# Designing a minibinder for NAD(P)H-hydrate epimerase

How can a small protein hold onto a surface where positive charge sits beside nonpolar patches? Arginines offer salt bridges and hydrogen bonds, but burying a charge costs favorable contact with water. This site on NAD(P)H-hydrate epimerase from Phycisphaerae bacterium poses that problem for a 64-residue binder. All structures and changes in binding here are computed, not measured.

Target sequence: MEKRILTREQVRSIDKRAVDEYEMPSIILMENAGRSAADLIRADYDKLAVKRVAVFAGPGNNGGDGFVIARHLHNAGWRVRVILTVAESQLKGDAQTNYRIIRHAAIPIETVDVADGTLKWTELVVDALLGTGFSGEVRSPLDELIDKINDSGKPVIAVDTPSGLDCQTGWPARSAIRASMTVTFVAIKSGLVEQTAQGYVGNVVTADIGVPKELIDKVTAGGS

Starting binder: QDVFELFSDEQFDLYIAVAREFPDVSPDAFYEASSEAFAKGLTSDEALEEFRKLYAENPEKYKR

Here is the predicted structure of the unmutated complex.
Amino acid sequence: MEKRILTREQVRSIDKRAVDEYEMPSIILMENAGRSAADLIRADYDKLAVKRVAVFAGPGNNGGDGFVIARHLHNAGWRVRVILTVAESQLKGDAQTNYRIIRHAAIPIETVDVADGTLKWTELVVDALLGTGFSGEVRSPLDELIDKINDSGKPVIAVDTPSGLDCQTGWPARSAIRASMTVTFVAIKSGLVEQTAQGYVGNVVTADIGVPKELIDKVTAGGS
Amino acid sequence: QDVFELFSDEQFDLYIAVAREFPDVSPDAFYEASSEAFAKGLTSDEALEEFRKLYAENPEKYKR
Repeated sequence: MEKRILTREQVRSIDKRAVDEYEMPSIILMENAGRSAADLIRADYDKLAVKRVAVFAGPGNNGGDGFVIARHLHNAGWRVRVILTVAESQLKGDAQTNYRIIRHAAIPIETVDVADGTLKWTELVVDALLGTGFSGEVRSPLDELIDKINDSGKPVIAVDTPSGLDCQTGWPARSAIRASMTVTFVAIKSGLVEQTAQGYVGNVVTADIGVPKELIDKVTAGGS
Repeated sequence: QDVFELFSDEQFDLYIAVAREFPDVSPDAFYEASSEAFAKGLTSDEALEEFRKLYAENPEKYKR
């Protein structure tokens, strides 16, 4: 995949047009995103004997990608626990679908109440809390959870963008995930290359989610 | 509350198999039963079979 730097709006346009113009069901995009991220995580961590992973999932599509990652790591023989930051009833669409799949697989899904114990237990954290829609400051109690994750000393893989980092501007909230690696989808978002983001993003890798190449070319050539 | 922190890797793997078969299983009750089974020297397969019997005899003790 060529390294491209795109704005938040360009990436959102690509996602929307893949569905609307190419009739690509959105769940295919989420499946490809989570599978590609899981493959990249395994490439870096399987050889290091990492066997315990905690996935921290928010309610949106970033959390949905987290559920897909959880499933693929579980299928690869990893011990996976998921911390969901909202009630199950707040999950919708593709995220809800992928939540239900991992629930049927008996992957433990728990609330933030057990985050401290989960962080002690895990060898690797997957940050699926917030996505490219984030700007501004992280509100309580999510800011405290981010601080706990950062203070745990565990390596963190950020899904799409470190939670609490503005993917357009590169400005971190007061509480923002400090990742070892960021697996970003489609293209590197403009904020991830900014000087202000360097302490947060770690190694930035673009995952292929299978959007049509012609669509990427259209959006990068002139926004249509 | 966070009983999973106490699980050995073998208990975690066994829990996944048990939770697929008994979706309503209590992780706390599972931890107690599996710890007892392994302290007796049971293998994971033997512990699974023992848990099936325990659950069948008193489901309410082992449900969430």

The target's strands present R52, R79 and R81, with P108 in a loop and W121 in a helix. The binder faces them with its opening loop and first helix. Edits always concern the binder, and each mutant is compared with the parent sequence, the best design up to that point.

## Mutant 1

The edits are E to A at position 5, D to N at 9 and F to Y at 12. E5 touches target K120, D9 forms salt bridges with R52 and R79, and F12 lies against R79, R81, P108 and W121. How does predicted affinity change?

It rises, and this mutant becomes the parent sequence. A5 meets target G117, while N9 hydrogen-bonds to R52 and touches V50 and R79. Y12 trades its R81 contact for a hydrogen bond to the V80 backbone, and binder I16 eases off P108. Neutral hydrogen bonds may compensate for the lost salt bridges, though no edit is isolated.

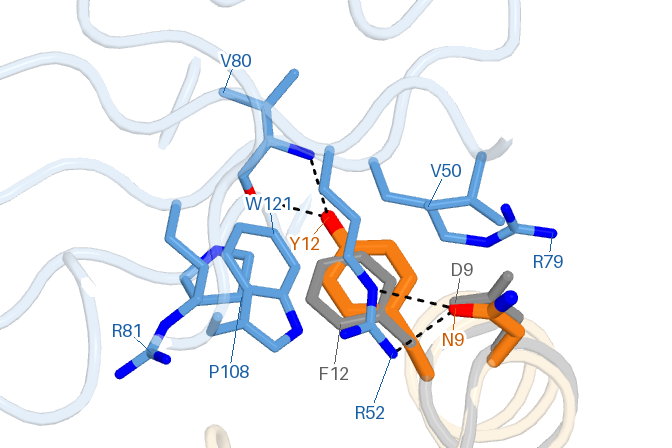
F to Y at 12 and D to N at 9 (old side chains gray, new orange), with target residues including R52, R79 and V80 in blue. Each close-up shows one of several predicted models, with close polar atoms joined by dashes; the text follows the consensus of the predictions, so the two can differ.

## Mutant 2

Take A to D at position 5, Y to F at 12 and D to V at 28. A5 touches target G117, Y12 bonds to V80, and D28 has no lasting target contact. Do these edits loosen the modelled hold?

Yes, greatly, and the mutant cannot be placed reliably on the target. Phenylalanine lacks the bonding hydroxyl, but the starting design manages without it, so the cause is unclear.

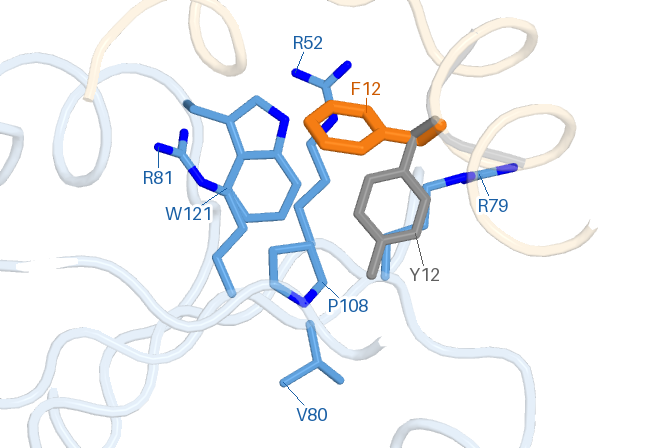
Y to F at 12, overlaid on the parent's pose near target V80 and W121.

## Mutant 3

Try A to E at position 5, N to D at 9, Y to W at 12 and A to F at 19. The old residues meet target G117, R52, V80 and, faintly, A106, respectively. True or false: predicted binding suffers?

True, severely, and no dependable arrangement emerges. Both acids occur in the starting design, so suspicion falls on the two bulkier side chains.

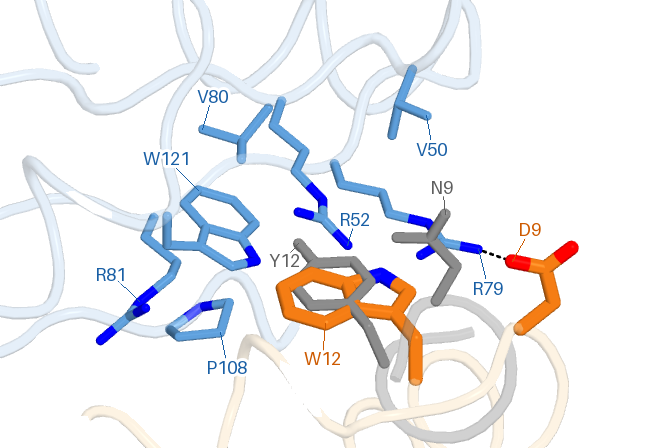
Y to W at 12 and N to D at 9, near target R52, R79 and W121.

## Mutant 4

The edits are F to E at position 4, Y to F at 12, I to E at 16 and A to Q at 19. F4 rests against target R81, P108 and E110, Y12 bonds to V80, and I16 and A19 graze A106. What happens to predicted affinity?

It falls steeply, leaving the binder's placement uncertain. Two hydrophobic side chains become acids, which probably suit the nonpolar P108 poorly, and E4 could repel target E110.

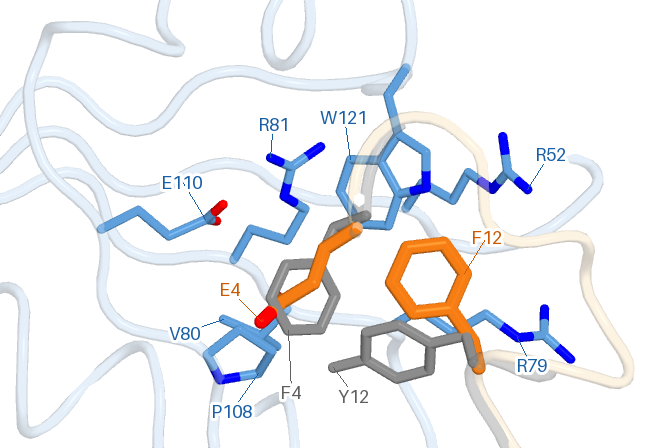
Y to F at 12 and F to E at 4, overlaid on the parent's pose near target P108 and E110.

## Mutant 5

Take Q to Y at position 1, A to V at 5, D to E at 13 and A to Q at 19. D13 pairs with target R79 and A5 touches G117, while Q1 and A19 brush V114 and A106. Is the predicted hold reduced?

Yes, drastically, with no trustworthy complex to inspect. Every replacement is larger, so crowding is possible, and the longer E13 may misplace its charge.

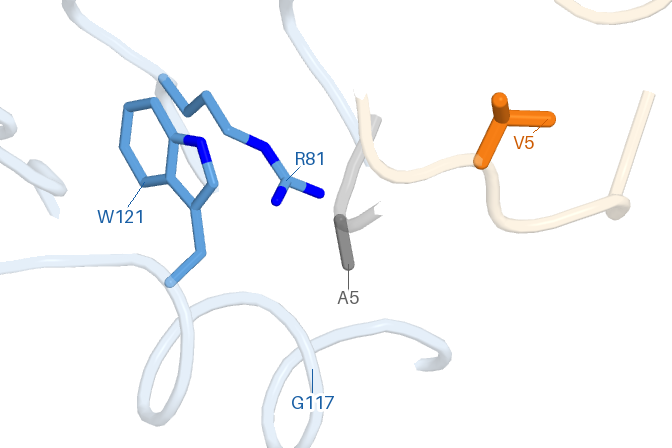
A to V at 5, overlaid on the parent's pose near target R81, G117 and W121.

## Mutant 6

Try N to D at position 9, Y to W at 12, I to P at 16 and R to K at 20. N9, Y12 and R20 hydrogen-bond to target R52, V80 and H74, and I16 grazes P108. True or false: this costs predicted binding?

True, heavily, and the docking is unresolved. Proline has no backbone NH and may disrupt the first helix, though the other edits could contribute.

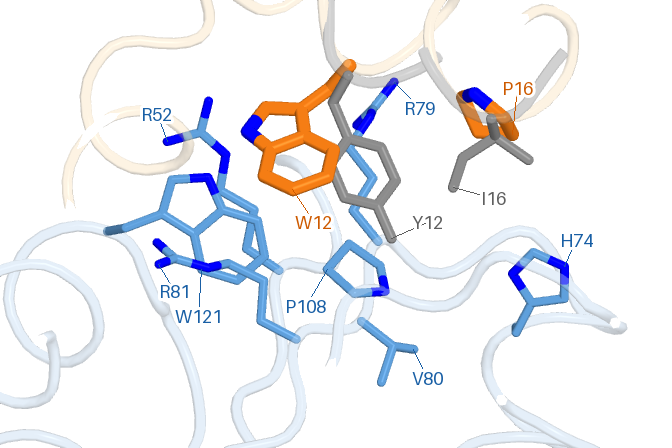
Y to W at 12 and I to P at 16, overlaid on the parent's pose near target P108 and W121.

## Mutant 7

The edits are F to M at position 7 and R to K at 20. F7 skims target R52, and R20 hydrogen-bonds to H74. Which way does predicted affinity move?

Upward, making this the parent sequence. M7 still only skims R52, K20 now rests against target A105, and binder D2 leaves G117. Lysine's flexible carbon chain may suit the small alanine, but either edit could be responsible.

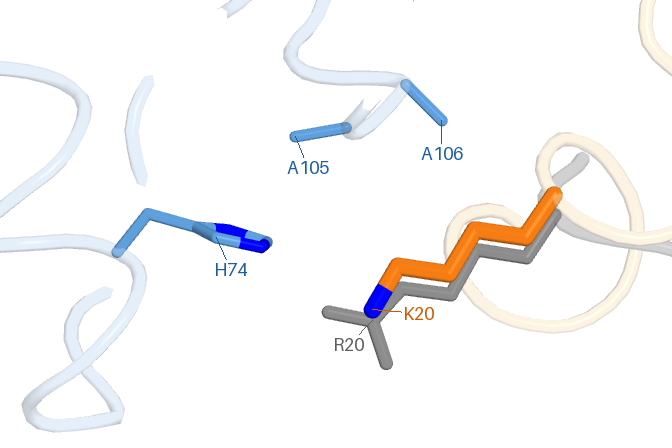
R to K at 20, near target H74, A105 and A106.

## Mutant 8

Take A to E at position 5, N to E at 9, Y to W at 12 and D to E at 45. A5 touches target G117, N9 and Y12 bond to R52 and V80, and D45 has no regular partner. Does the modelled hold weaken?

Yes, sharply. Yet E5 and E9 form salt bridges with target K120 and R79, and W12 spreads across R79, V80, R81, P108 and W121. These additions may fail to repay the lost hydrogen bonds to R52 and V80.

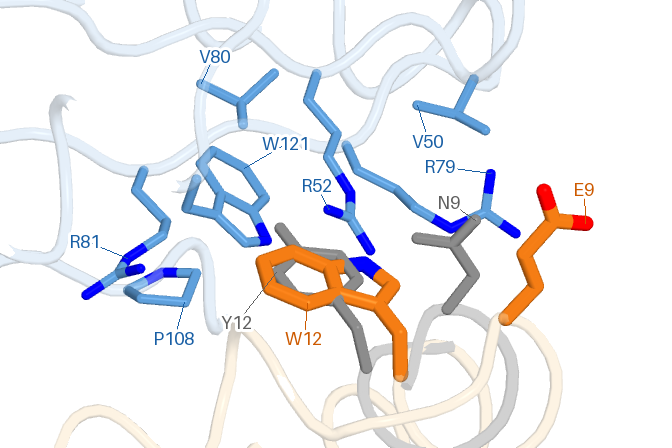
Y to W at 12 and N to E at 9, near target R52, R79 and V80.

## Mutant 9

Try F to L at position 4, D to M at 13, A to L at 19 and K to Y at 20. F4 covers target P108, D13 pairs with R79, A19 brushes A106 and K20 meets A105. True or false: predicted binding declines?

True, by a wide margin, and no credible pose remains. Methionine cannot form the salt bridge and leucine lacks the flat ring, both plausible costs.

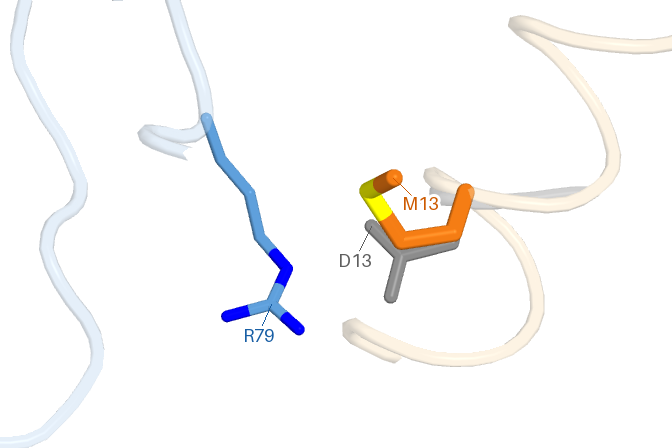
D to M at 13, overlaid on the parent's pose beside target R79.

## Mutant 10

The edits are F to R at position 4 and N to E at 9. F4 lies against target R81, P108 and E110, and N9 bonds to R52. How does predicted affinity respond?

It plunges, and the placement is unreliable. R4 could pair with target E110, but it would also bring positive charge close to R81. E9 may add to the loss, since it also appears in mutant 8.

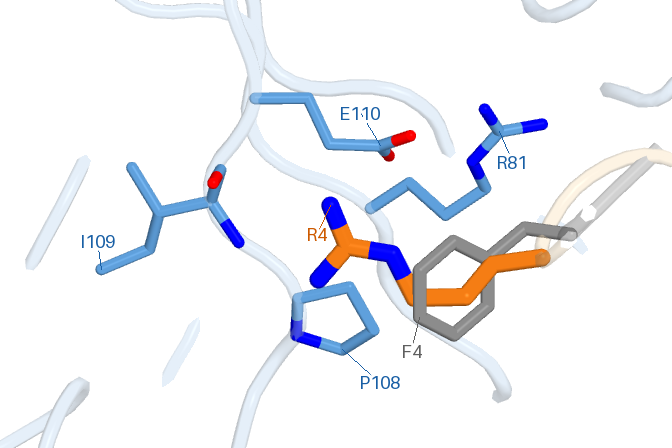
F to R at 4, overlaid on the parent's pose near target R81, P108 and E110.

## Mutant 11

Take M to Q at position 7, Y to G at 12, A to I at 19 and K to L at 20. Y12 sits among target R79, P108 and W121, K20 meets A105, and M7 and A19 graze R52 and A106. Is the modelled hold diminished?

Yes, enormously, without a convincing complex. Glycine removes the central ring and tends to destabilize helices, making it the likeliest cause.

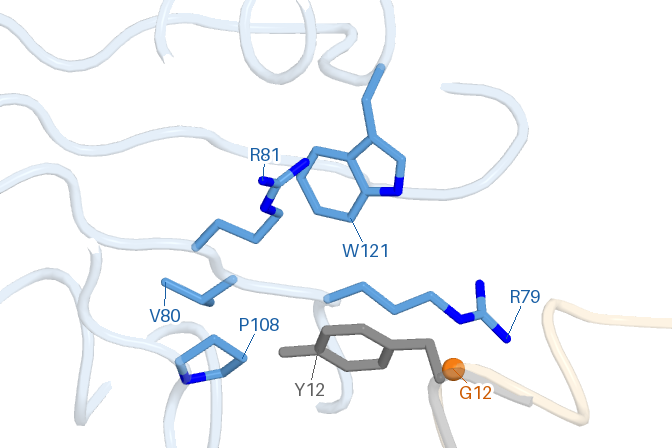
Y to G at 12, overlaid on the parent's pose near target R79, P108 and W121.

## Mutant 12

Try N to D at position 9 and Y to W at 12, where the old residues hydrogen-bond to target R52 and V80. True or false: some predicted binding is lost?

True, though less than in mutant 8. D9 gains a salt bridge and a backbone hydrogen bond with target R79, and W12 touches R79, R81, P108 and W121. The bonds to R52 and V80 vanish and binder D2 leaves V114, so the larger ring may be shifting the fit.

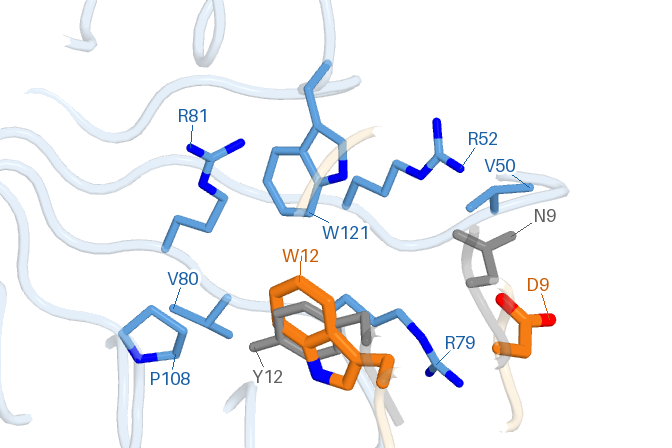
Y to W at 12 and N to D at 9, near target R79, R81 and W121.

## Mutant 13

The edits are A to D at position 5, M to L at 7 and Y to F at 12. A5 touches target G117, M7 skims R52, and Y12 bonds to V80. What becomes of predicted affinity?

It drops a long way, and the binder finds no reliable position. The result resembles mutant 2, which shares two edits, but the contacts do not explain so large a loss.

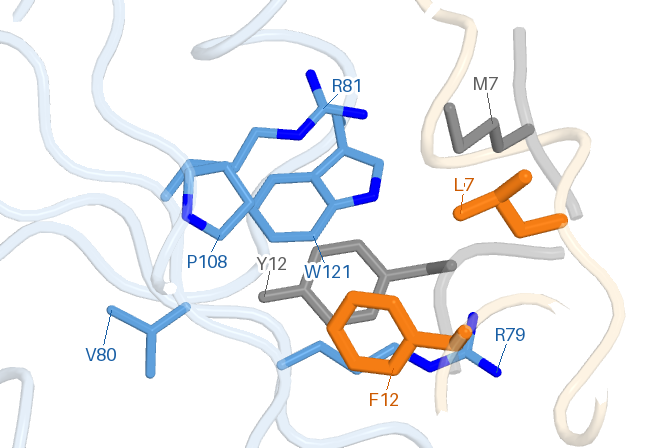
Y to F at 12 and M to L at 7, with target R79, V80 and W121.

## Mutant 14

Take N to D at position 9, Y to W at 12 and I to P at 16. N9 and Y12 bond to target R52 and V80, and I16 lightly touches H74, A105, A106 and P108. Does the predicted hold slacken?

Yes, substantially. W12 keeps its neighbors, but D9 only brushes target R79, and P16 grazes just A105 and A106. Proline is the sole difference from mutant 12, so it appears to deepen the loss, probably by distorting the helix.

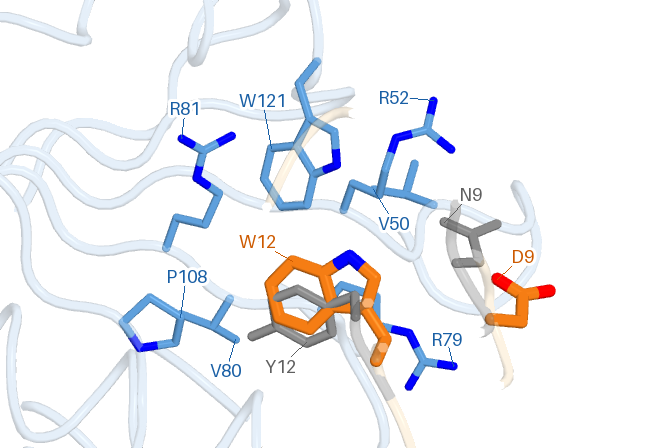
Y to W at 12 and N to D at 9, near target R52, R79 and P108.

## Mutant 15

Try A to D at position 5, Y to F at 12, E to K at 32 and A to D at 39. A5 touches target G117 and Y12 bonds to V80, while E32 and A39 have no lasting target contacts. True or false: predicted binding is sacrificed?

False; it improves, and this becomes the parent sequence. D5 keeps G117 and adds a salt bridge with target R81, which F12 also touches, alongside R79, P108 and W121. K32 and D39 stay off the interface. The same edits at 5 and 12 occur in mutants 2 and 13, so their value seems to depend on the rest of the binder, in ways the contacts do not reveal.

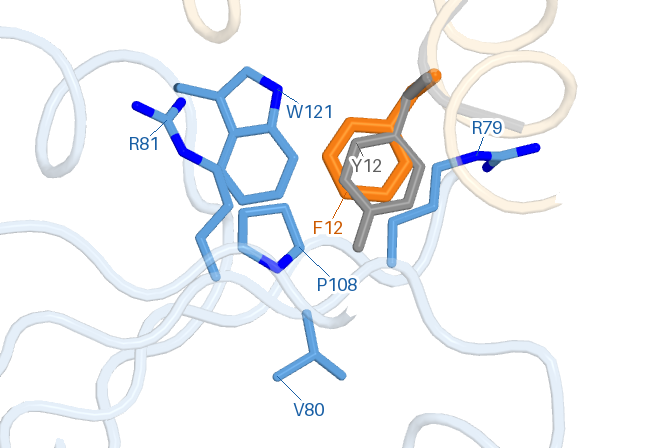
Y to F at 12, among target R79, R81, P108 and W121.

## Mutant 16

The edits are Y to L at position 15 and A to F at 19. Both old residues graze target A106, and Y15 also skims P108. Where does predicted affinity go?

Far down, with no dependable pose. F19 may crowd the target's loop, or Y15 may support the binder's fold more than its faint contacts suggest.

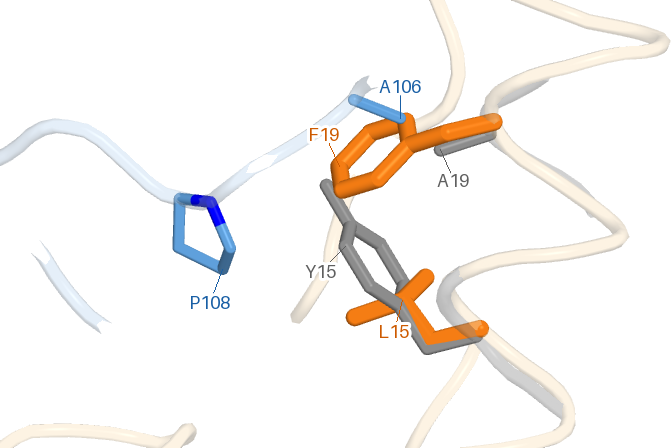
A to F at 19 and Y to L at 15, overlaid on the parent's pose near target A106 and P108.

## Mutant 17

Take F to Y at position 4, D to H at 13 and A to S at 19. F4 contacts target R81, P108 and E110, D13 pairs with R79, and A19 brushes A106. Does the modelled hold suffer?

Yes, badly, and the docking is uncertain. Histidine offers R79 no negative charge, and the two new hydroxyls may lack partners.

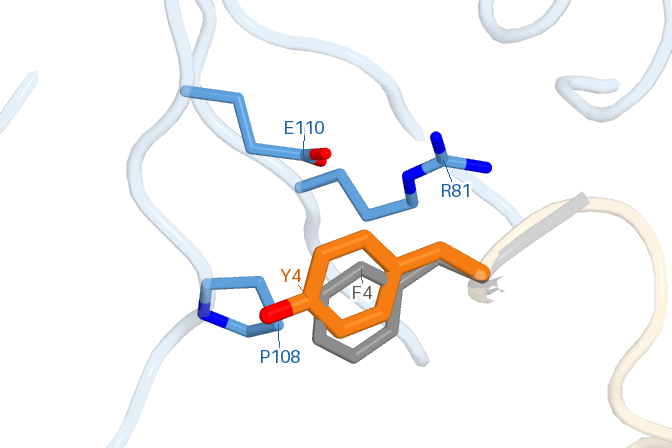
F to Y at 4, overlaid on the parent's pose near target R81, P108 and E110.

## Mutant 18

Try N to A at position 9 and I to A at 16. N9 bonds to target R52 and touches V50 and R79, while I16 rests against P108. True or false: predicted binding weakens?

True, greatly, and no reliable complex forms. Alanine suits helices, so the missing hydrogen bond and nonpolar contact are likelier causes than misfolding.

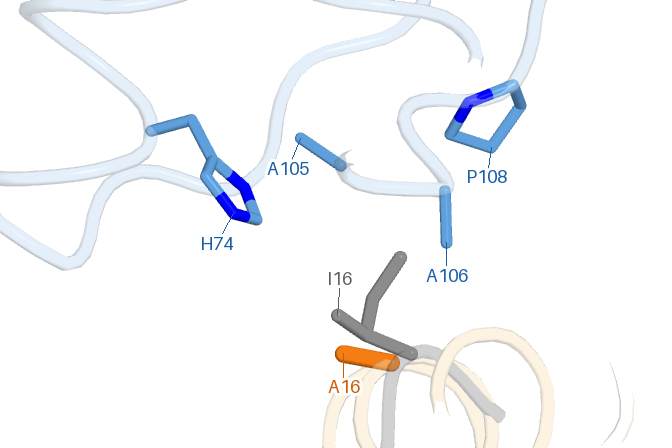
I to A at 16, overlaid on the parent's pose near target A106 and P108.

## The resulting design

Mutant 15 is the best overall, carrying forward edits from mutants 1 and 7. Its interface is confidently modelled, and its predicted binding is far better than the starting design's.

Final binder: QDVFDLMSNEQFDLYIAVAKEFPDVSPDAFYKASSEAFDKGLTSDEALEEFRKLYAENPEKYKR

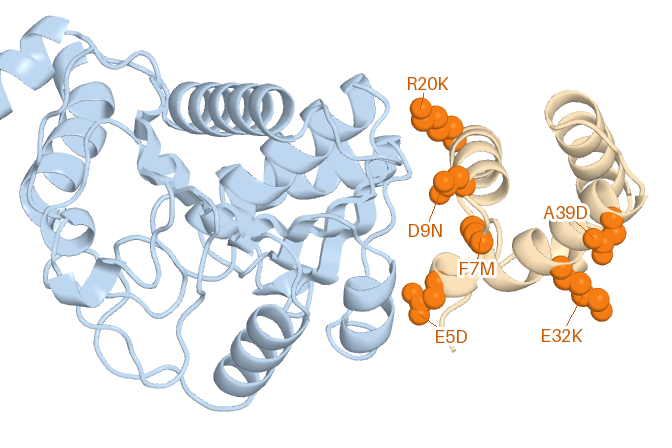
The final complex, with the target pale blue, the binder pale orange and side chains that differ from the start as orange spheres.

## What this target wants

The predictions favor hydrophobic side chains around target P108: binder F4, I16 and a ring at position 12 that also reaches R79 and W121. Phenylalanine or tyrosine can serve at 12, depending on the surrounding sequence.

Around that core, they favor short polar side chains. Binder D2 and D5 pair with target R81, D13 pairs with R79, and neutral N9 hydrogen-bonds to R52. At the edge, binder K20 rests against target A105, and position 19 remains a small alanine.

The predictions argue against proline at 16, glycine at 12, charge at 4, replacing D13 or A19, and combining tryptophan at 12 with an acid at 9. Only the proline is isolated by a direct comparison, so the other warnings are tentative. Extra salt bridges alone do not guarantee better predicted binding on this arginine-rich surface.